# Fitting a helical minibinder to RsfS

The starting design is a 70-residue, three-helix minibinder that lies against ribosomal silencing factor RsfS from Chloroflexota. Nothing here was measured: all structures and outcomes are computed predictions.

Target sequence: MNKLENSNSLDLSRRIVDIASDQKADDILLLDVRSQIYYTDFLVFFSMDTDRQINAVVRDIESQLKANGNTLYTKEGLAENGWVVMDFFDVIVHIFKPEVREIYQLEKFFEFGTELVRMI

Starting binder: RVSGELRKKIIVFLMRIMELIDELGKAGGEPAKERAKQKISDLIKDMKATSADIKALVDELEAEVEKYMN

The two are predicted to dock like this:
């Protein structure tokens, strides 16, 4: 029926949300930006409290997605700086410590996106 | 869809611009504010010169950036 609305990148983004939720991430936001920007389809934002938690969730996302055929293109930033970005082509993941997320409020620059998931 | 290299440049730009906006907000005096504003202006100019695709994206985001410049 409306199978054109179910895309591999949407499924990928939902898988990332599930991994983050299972790892006890806070403030999970999934934005659909397909109609508004050209460099990706979905943005995932979530918060983790510590360097160790960020490094663990990064390893977990990368490992599970690789096993499913989704290769990480690049990773930017460092857990000790409180912001890590993972690029999976059609989905970009922004992982913040809560204090860095509050300072930057990056999702404000993407308010035009459609919120598909918001988990506090 | 843009290349992976161009997408990486966009990600690095977003990370750098957020750092500079924070620097601007924390500036304790007019000389420090002017230095931060100049860094932001220079970064935007450099990014727009990189390619037409980056220019289009930076133009879309510039309205939000300008709120901090004024």
């Amino acid at each position: 029926m409306n199978k054109l609305e179910n895309s591999n990148s949407l499924d990928l983004s939902r898988r990332i949300v599930d991994i983050a939720s299972d790892q006890k991430a806070d403030d999970i936001l999934l934005l659909d930006v397909r109609s508004q920007i050209y460099y990706t389809d979905f943005l995932v934002f979530f918060s983790m409290d510590t360097d160790r938690q960020i490094n663990a969730v990064v390893r977990d996302i990368e490992s599970q997605l690789k096993a499913n055929g989704n290769t990480l293109y690049t990773k930017e930033g460092l857990a000790e700086n409180g912001w890590v970005v993972m690029d999976f082509f059609d989905v970009i993941v922004h992982i913040f410590k809560p204090e860095v997320r509050e300072i930057y409020q990056l999702e404000k620059f993407f308010e035009f996106g459609t919120e598909l998931v918001r988990m506090i | 869809r843009v290349s992976g290299e161009l997408r990486k440049k966009i990600i690095v730009f977003l990370m750098r611009i957020m750092e500079l906006i924070d620097e601007l907000g924390k500036a304790g005096g007019e000389p420090a504010k002017e230095r931060a504003k100049q860094k932001i202006s220079d970064l935007i100019k450099d990014m727009k010169a990189t390619s037409a695709d980056i220019k289009a994206l930076v133009d879309e985001l510039e309205a939000e950036v300008e709120k901090y410049m004024n």

Binder helix 1 crosses the target's strands, setting R7 against target D87, I11 and M15 against target V85, and M18 among target W83, Y104, L106 and F109. Binder R1 reaches the acidic target loop residues D41 and D90, while helix 3 rests on target Y38, Y39 and F109.

Each step makes mutations in the working design, the best binder so far.

## The target loops around Y38 and D90

Q: Binder R1 forms salt bridges with target D41 and D90, and binder L61 grazes target F109. Do R1E and L61T make the association less stable?

A: Yes, it is predicted to become less stable. Neither new residue keeps a steady contact. Placing glutamate near the aspartates probably causes repulsion, though L61T may contribute.

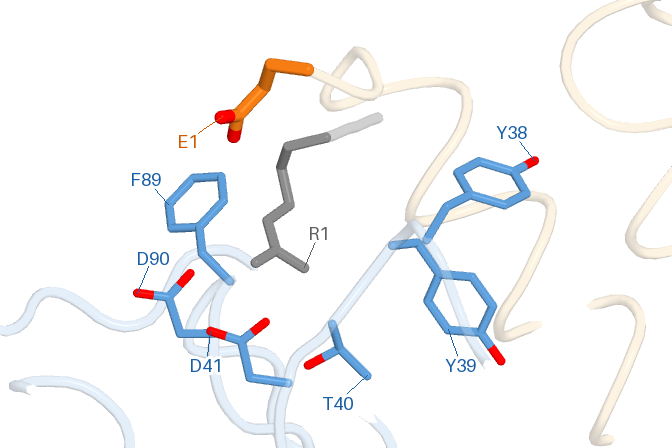
R1E beside target T40, D41 and D90, with the old side chain gray, the new one orange and target residues blue. In every panel, a dashed line is a polar contact in that particular model; the text follows the consensus of the predictions, so the two can differ.

Q: Binder I10 rests on target Y39, and binder D53 meets target Y38 through packing and a backbone hydrogen bond. What do I10L and D53L do to binding?

A: They weaken predicted binding. Binder L10 loses its contact, and L53 keeps the packing without the hydrogen bond. Either could loosen the hold on this loop.

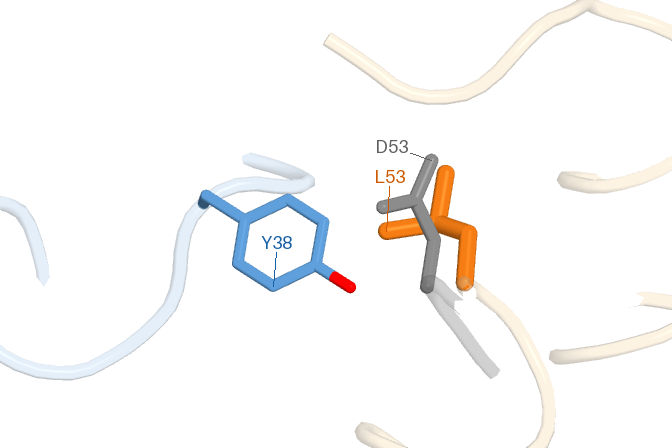
D53L beside target Y38.

Q: Binder E5 hydrogen-bonds to target Y73, while binder R7 pairs with target D87 amid Y39, F89 and I92. Are E5R and R7F harmful or helpful to the complex?

A: Very harmful, in the prediction. The binder cannot be placed reliably, so its new contacts are unknown. Losing the arginine's salt bridge is a plausible cause.

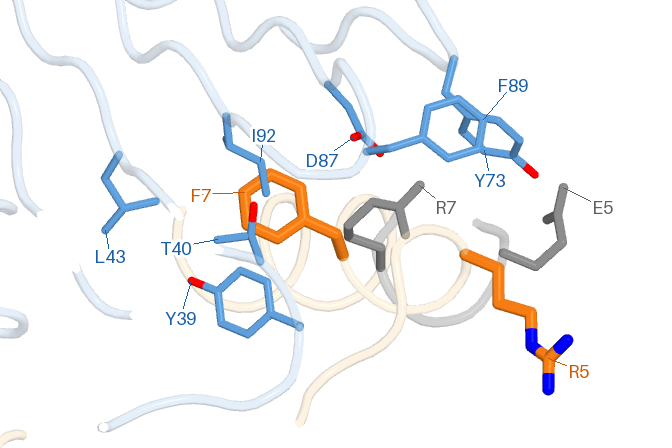
R7F and E5R laid onto the earlier pose, near target Y73, D87 and F89.

Q: Binder R7 pairs with target D87, and binder L57 leans on target Y38 and Y39. Do R7E and L57Y make the association less stable?

A: Yes, far less stable as modelled. Again no trustworthy pose emerges. Glutamate may repel target D87, and the larger tyrosine may crowd the loop.

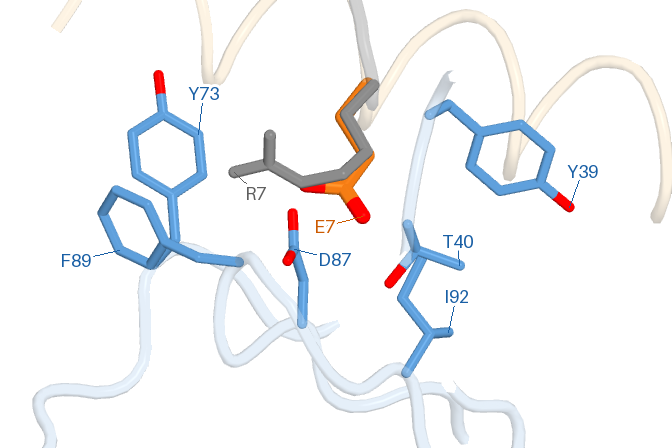
R7E laid onto the earlier pose, near target Y39, D87 and F89.

## The aromatic surfaces at target W83, Y73 and F109

Q: Binder M18 nestles among target W83, Y104, L106 and F109, while binder S51 has no steady contact. What do M18A and S51A do to binding?

A: They greatly weaken predicted binding. Binder A18 reaches only target W83 and Y104, and binder D53 and I54 lose their hydrogen bonds to target Y38. Alanine probably leaves the hydrophobic patch underfilled.

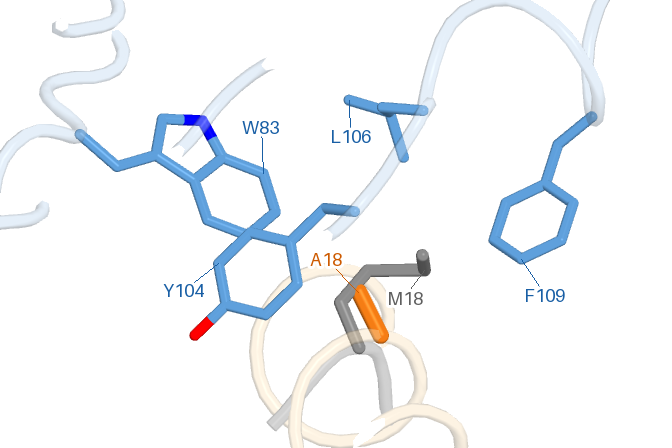
M18A among target W83, Y104, L106 and F109.

Q: Binder E5 hydrogen-bonds to target Y73, as binder D53 does to target Y38. Are E5S and D53N harmful or helpful?

A: Harmful, by the computation. Binder S5 keeps only the backbone hydrogen bond, and N53 has no lasting contact. The looser hold on both tyrosines may explain the loss.

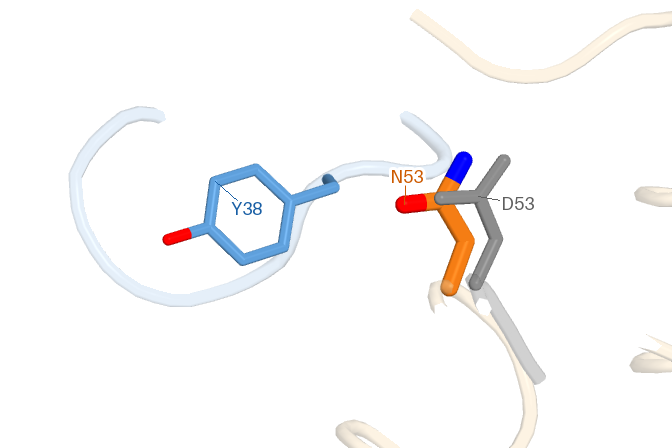
D53N beside target Y38.

Q: Binder M15 covers target E76, W83 and V85, and binder D22 touches target I103 and Y104. Do M15Y and D22F make the association less stable?

A: Yes, predicted stability falls sharply. Binder Y15 adds hydrogen bonds to the backbone of target E76 and W83, but binder F22 loses target Y104, and contacts change back at binder E5 and R7. The bulky rings may keep helix 1 from seating well.

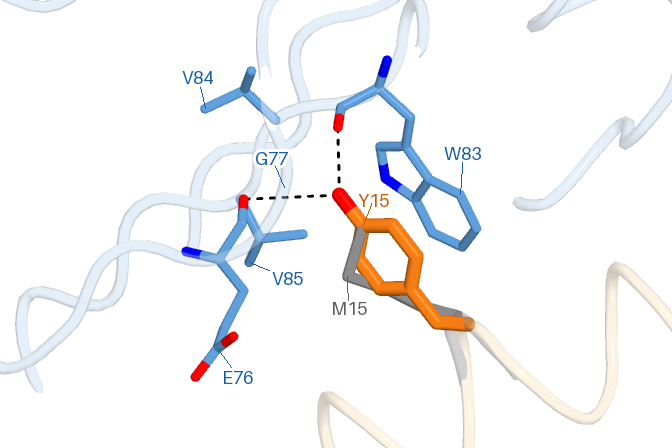
M15Y against target E76, W83 and V85.

Q: Binder L61 only brushes target F109, while binder E64 lies against it. What do L61F and E64K do to binding?

A: Nothing notable; predicted binding holds steady. Binder F61 meets target F109 and F110, and binder K64 hydrogen-bonds to the target F109 backbone. The extra contacts bring no evident gain, so the start remains the working design.

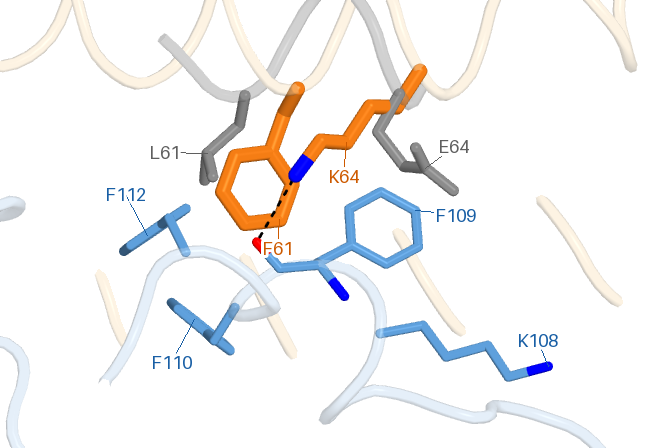
L61F and E64K near target F109, F110 and F112.

## Helix 1 and the flanking contacts

Q: Binder G4 just reaches target Y73, and binder M47 sits in a loop without a steady contact. Are G4A and M47P harmful or helpful?

A: Helpful, in the prediction, and both enter the working design. Binder A4 settles against target Y73, and binder P47 grazes target Y38. Binder K8 trades its salt bridge with target E76 for contact with target T74. Alanine may steady the helix while proline stiffens the loop, but their effects cannot be separated.

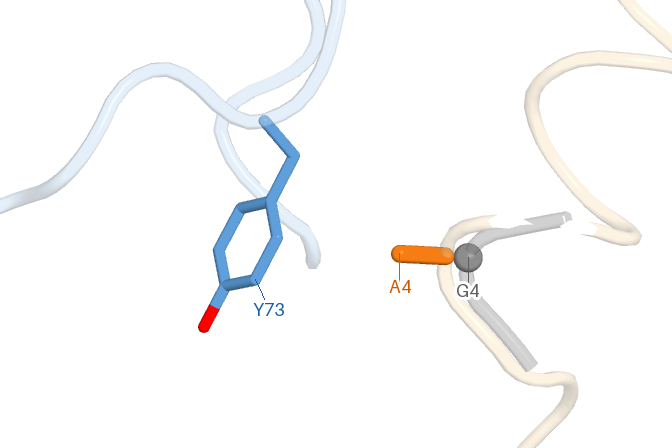
G4A beside target Y73.

Q: Binder R7 still pairs with target D87, and binder M15 covers target E76, W83 and V85. Do R7Y and M15P make the association less stable?

A: Yes, much less stable as computed. The pose shifts, with binder Y7 hydrogen-bonding to target H94 and binder P15 touching target W83 and Y104. The salt bridge is gone, and proline probably distorts the helix.

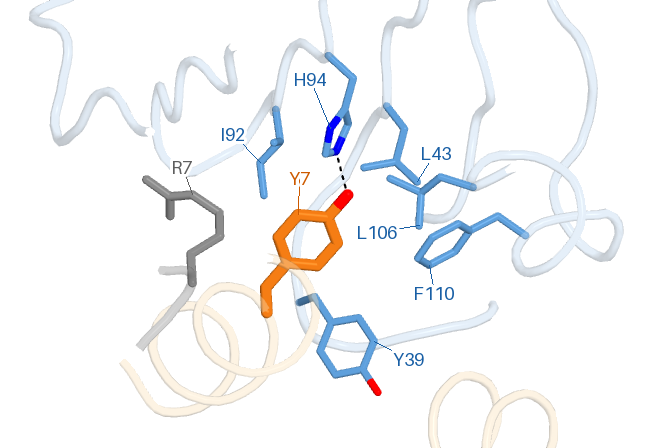
R7Y near target Y39, I92, H94 and F110, with the old binder laid onto the new pose.

Q: Binder L6 has no steady partner, and binder I40, on helix 2, touches target F109. What do L6E and I40L do to binding?

A: They strengthen predicted binding, and both are carried forward. The contacts do not explain why: binder E6 makes none, and L40 still meets target F109. Glutamate may suit an exposed position, and leucine generally favors helices more than isoleucine does.

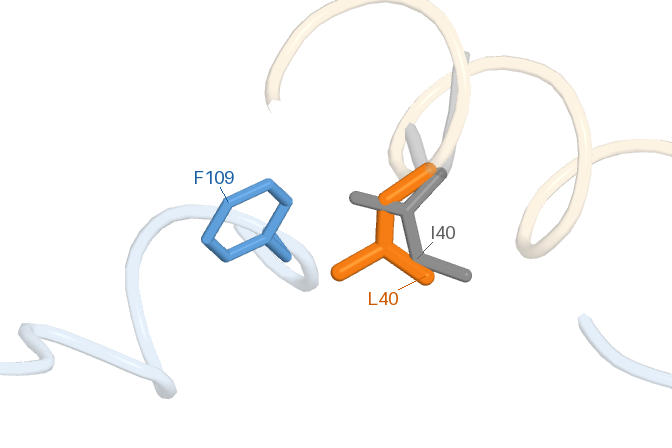
I40L beside target F109.

Q: Binder D22 now rests on target I103, and binder P47 skims target Y38. Are D22V and P47V harmful or helpful?

A: Very harmful to the modelled complex. Binder V22 adds target Y104, but binder V47 loses its contact, and binder K37 and L40 leave target F109. Removing the proline may unsettle helix 2, or position 22 may need to stay polar.

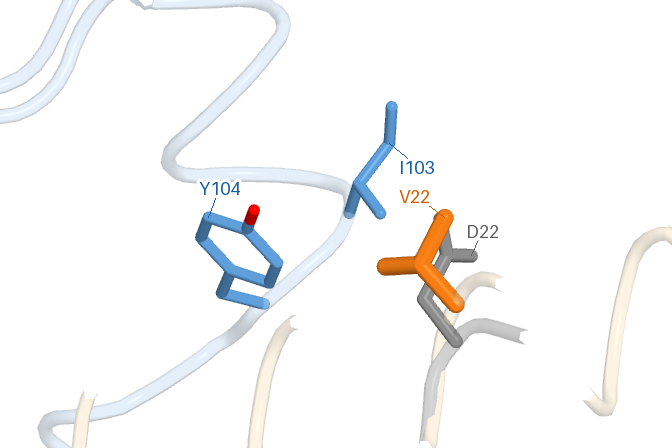
D22V beside target I103 and Y104.

## The binder's N-terminus and the target's acidic patch

Q: Binder R1 bridges to target D41 and D90, and binder I54 lightly touches target Y38. Do R1H and I54Y make the association less stable?

A: No, predicted stability is about the same, and the working design stands. Binder H1 hydrogen-bonds to both aspartates and the target Y38 backbone, while binder Y54 grazes target Y39. Hydrogen bonds seem able to replace the salt bridges.

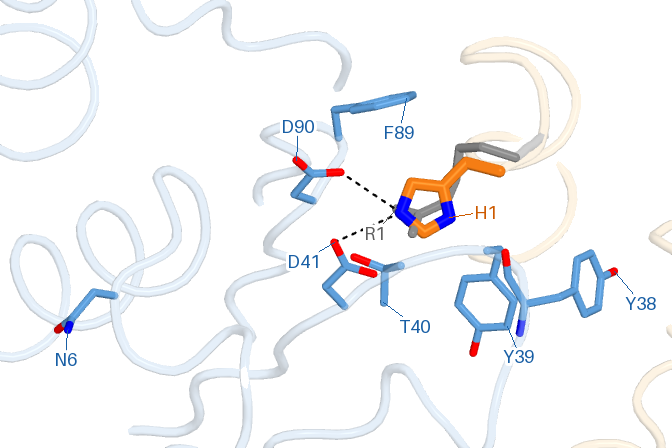
R1H among target Y38, D41, F89 and D90.

Q: Binder A4 sits against target Y73, and binder K37 against target F109. What do A4R and K37G do to binding?

A: They weaken modelled binding. Binder R4 keeps its partner, but G37 hardly reaches target F109. Glycine removes a side chain and tends to loosen helices, which may account for the loss.

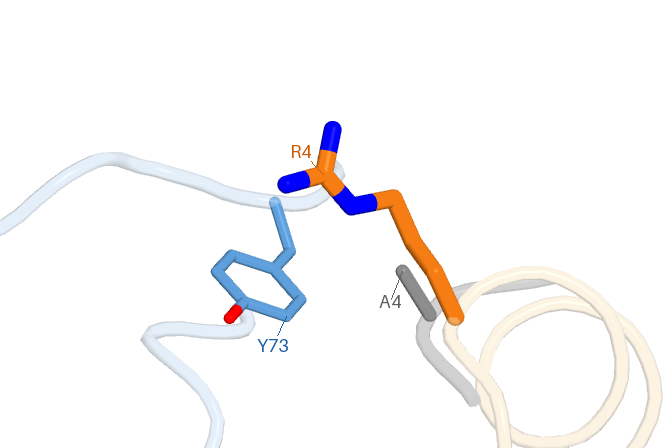
A4R beside target Y73.

Q: Binder R1 pairs with target D41 and D90, and binder K8 touches target T74. Are R1H and K8H harmful or helpful?

A: Neither; the prediction is roughly neutral, and they are not kept. Binder H1 hydrogen-bonds to target D41, and binder H8 to target E76. Polar replacements again appear adequate beside these acids.

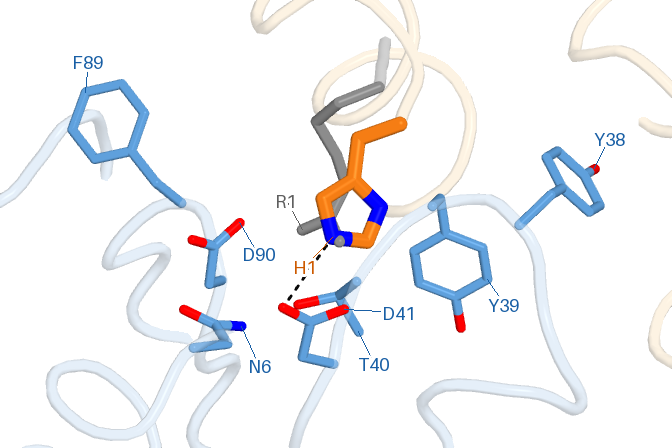
R1H near target Y39, T40 and D41.

Q: Binder R1 holds its salt bridges, and binder I11 lies across target E76, V85, D87 and I92. Do R1A and I11K make the association less stable?

A: Yes, it is expected to be less stable. Binder A1 makes no steady contact, while K11 gains a salt bridge to target D87 and a hydrogen bond to target T74. These may not repay the lost arginine contacts or the cost of putting a charge on a partly hydrophobic surface.

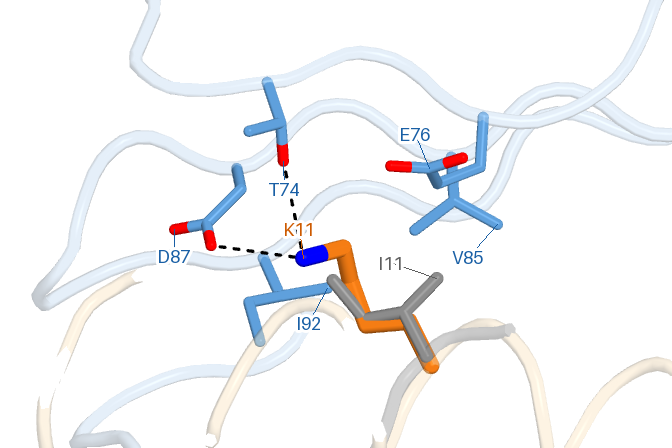
I11K among target T74, E76, V85, D87 and I92.

Q: Binder R7 forms a salt bridge with target D87, and binder K8 rests on target T74. What do R7Q and K8Y do to binding?

A: Nothing notable; computed binding holds steady, and the working design is unchanged. Binder Q7 hydrogen-bonds to target D87 and the F89 backbone, and binder Y8 to target E76. Position 7 may need a well-placed hydrogen bond donor more than a charge.

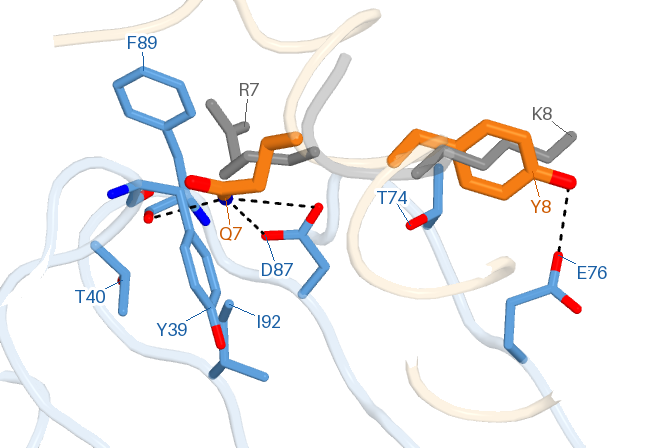
R7Q and K8Y near target T74, E76, D87 and F89.

Q: Binder R1 contacts target T40, D41, F89 and D90, and binder L40 leans on target F109. Are R1I and L40K harmful or helpful?

A: Very harmful, as predicted. Binder I1 finds no partner, and although K40 keeps its contact, binder I44 leaves target F109 and F112. Lost polar contacts and disturbed helix 2 packing may both matter.

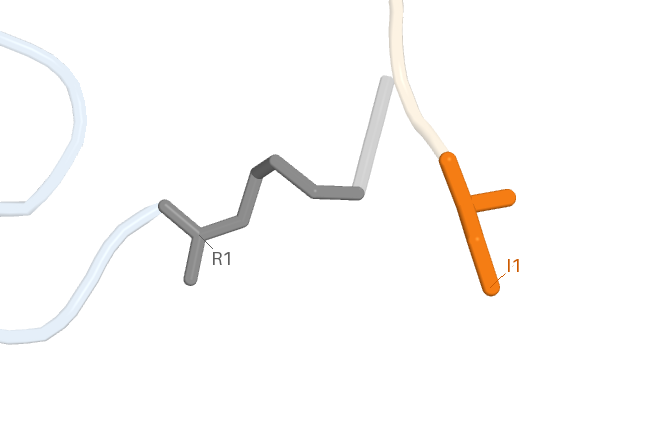
R1I with the old binder laid onto the new pose and no target residue close enough to draw.

Q: Binder R7 pairs with target D87, and binder M15 spans target E76, W83 and V85. Do R7M and M15A make the association less stable?

A: Yes, far less stable in the prediction. Binder M7 touches target Y39 and I92 but not D87, and binder A15 reaches only target W83. Helix 1 probably suffers from losing both a polar anchor and hydrophobic bulk.

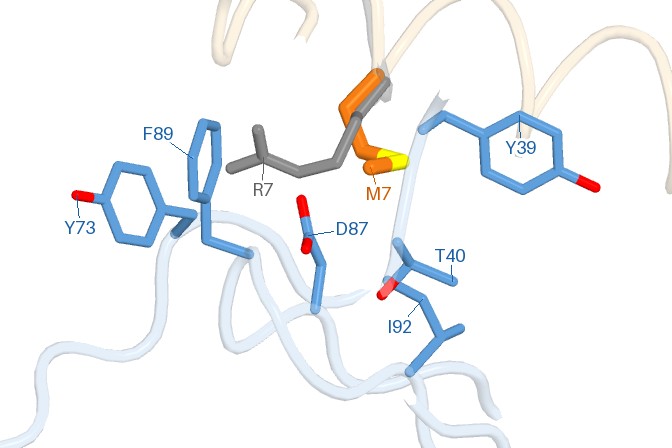
R7M near target Y39, D87 and I92.

## The whole interface

The best design carries G4A, L6E, I40L and M47P. It is predicted to bind far better than the start, with a confidently modelled interface.

Final binder: RVSAEERKKIIVFLMRIMELIDELGKAGGEPAKERAKQKLSDLIKDPKATSADIKALVDELEAEVEKYMN

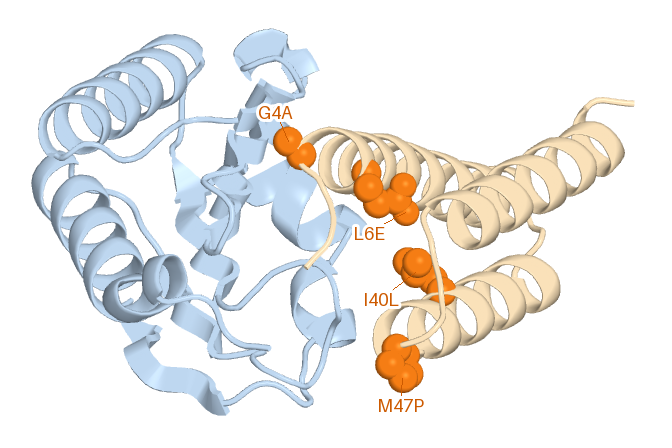
The final complex, with the target pale blue, the binder pale orange and side chains that differ from the start as orange spheres.

Because mutations came in pairs, lessons about single positions are inferences. The predictions favor hydrogen bond donors facing the target's acids: arginine or histidine at binder position 1 for target D41 and D90, and arginine or glutamine at position 7 for target D87. Farther along helix 1, they favor binder I11, M15 and M18 across the hydrophobic surface around target V85 and W83, with aspartate kept at position 22.

At the flanks, the favored design places binder A4 on target Y73, and binder K37, L40 and I44 around target F109, with glutamate at position 6 and proline in the loop at 47. The predictions argue against acidic or hydrophobic side chains at binder positions 1 and 7, alanine at 15 or 18, tyrosine or proline at 15, hydrophobic residues at 22, and changes that loosen helix 2 from target F109.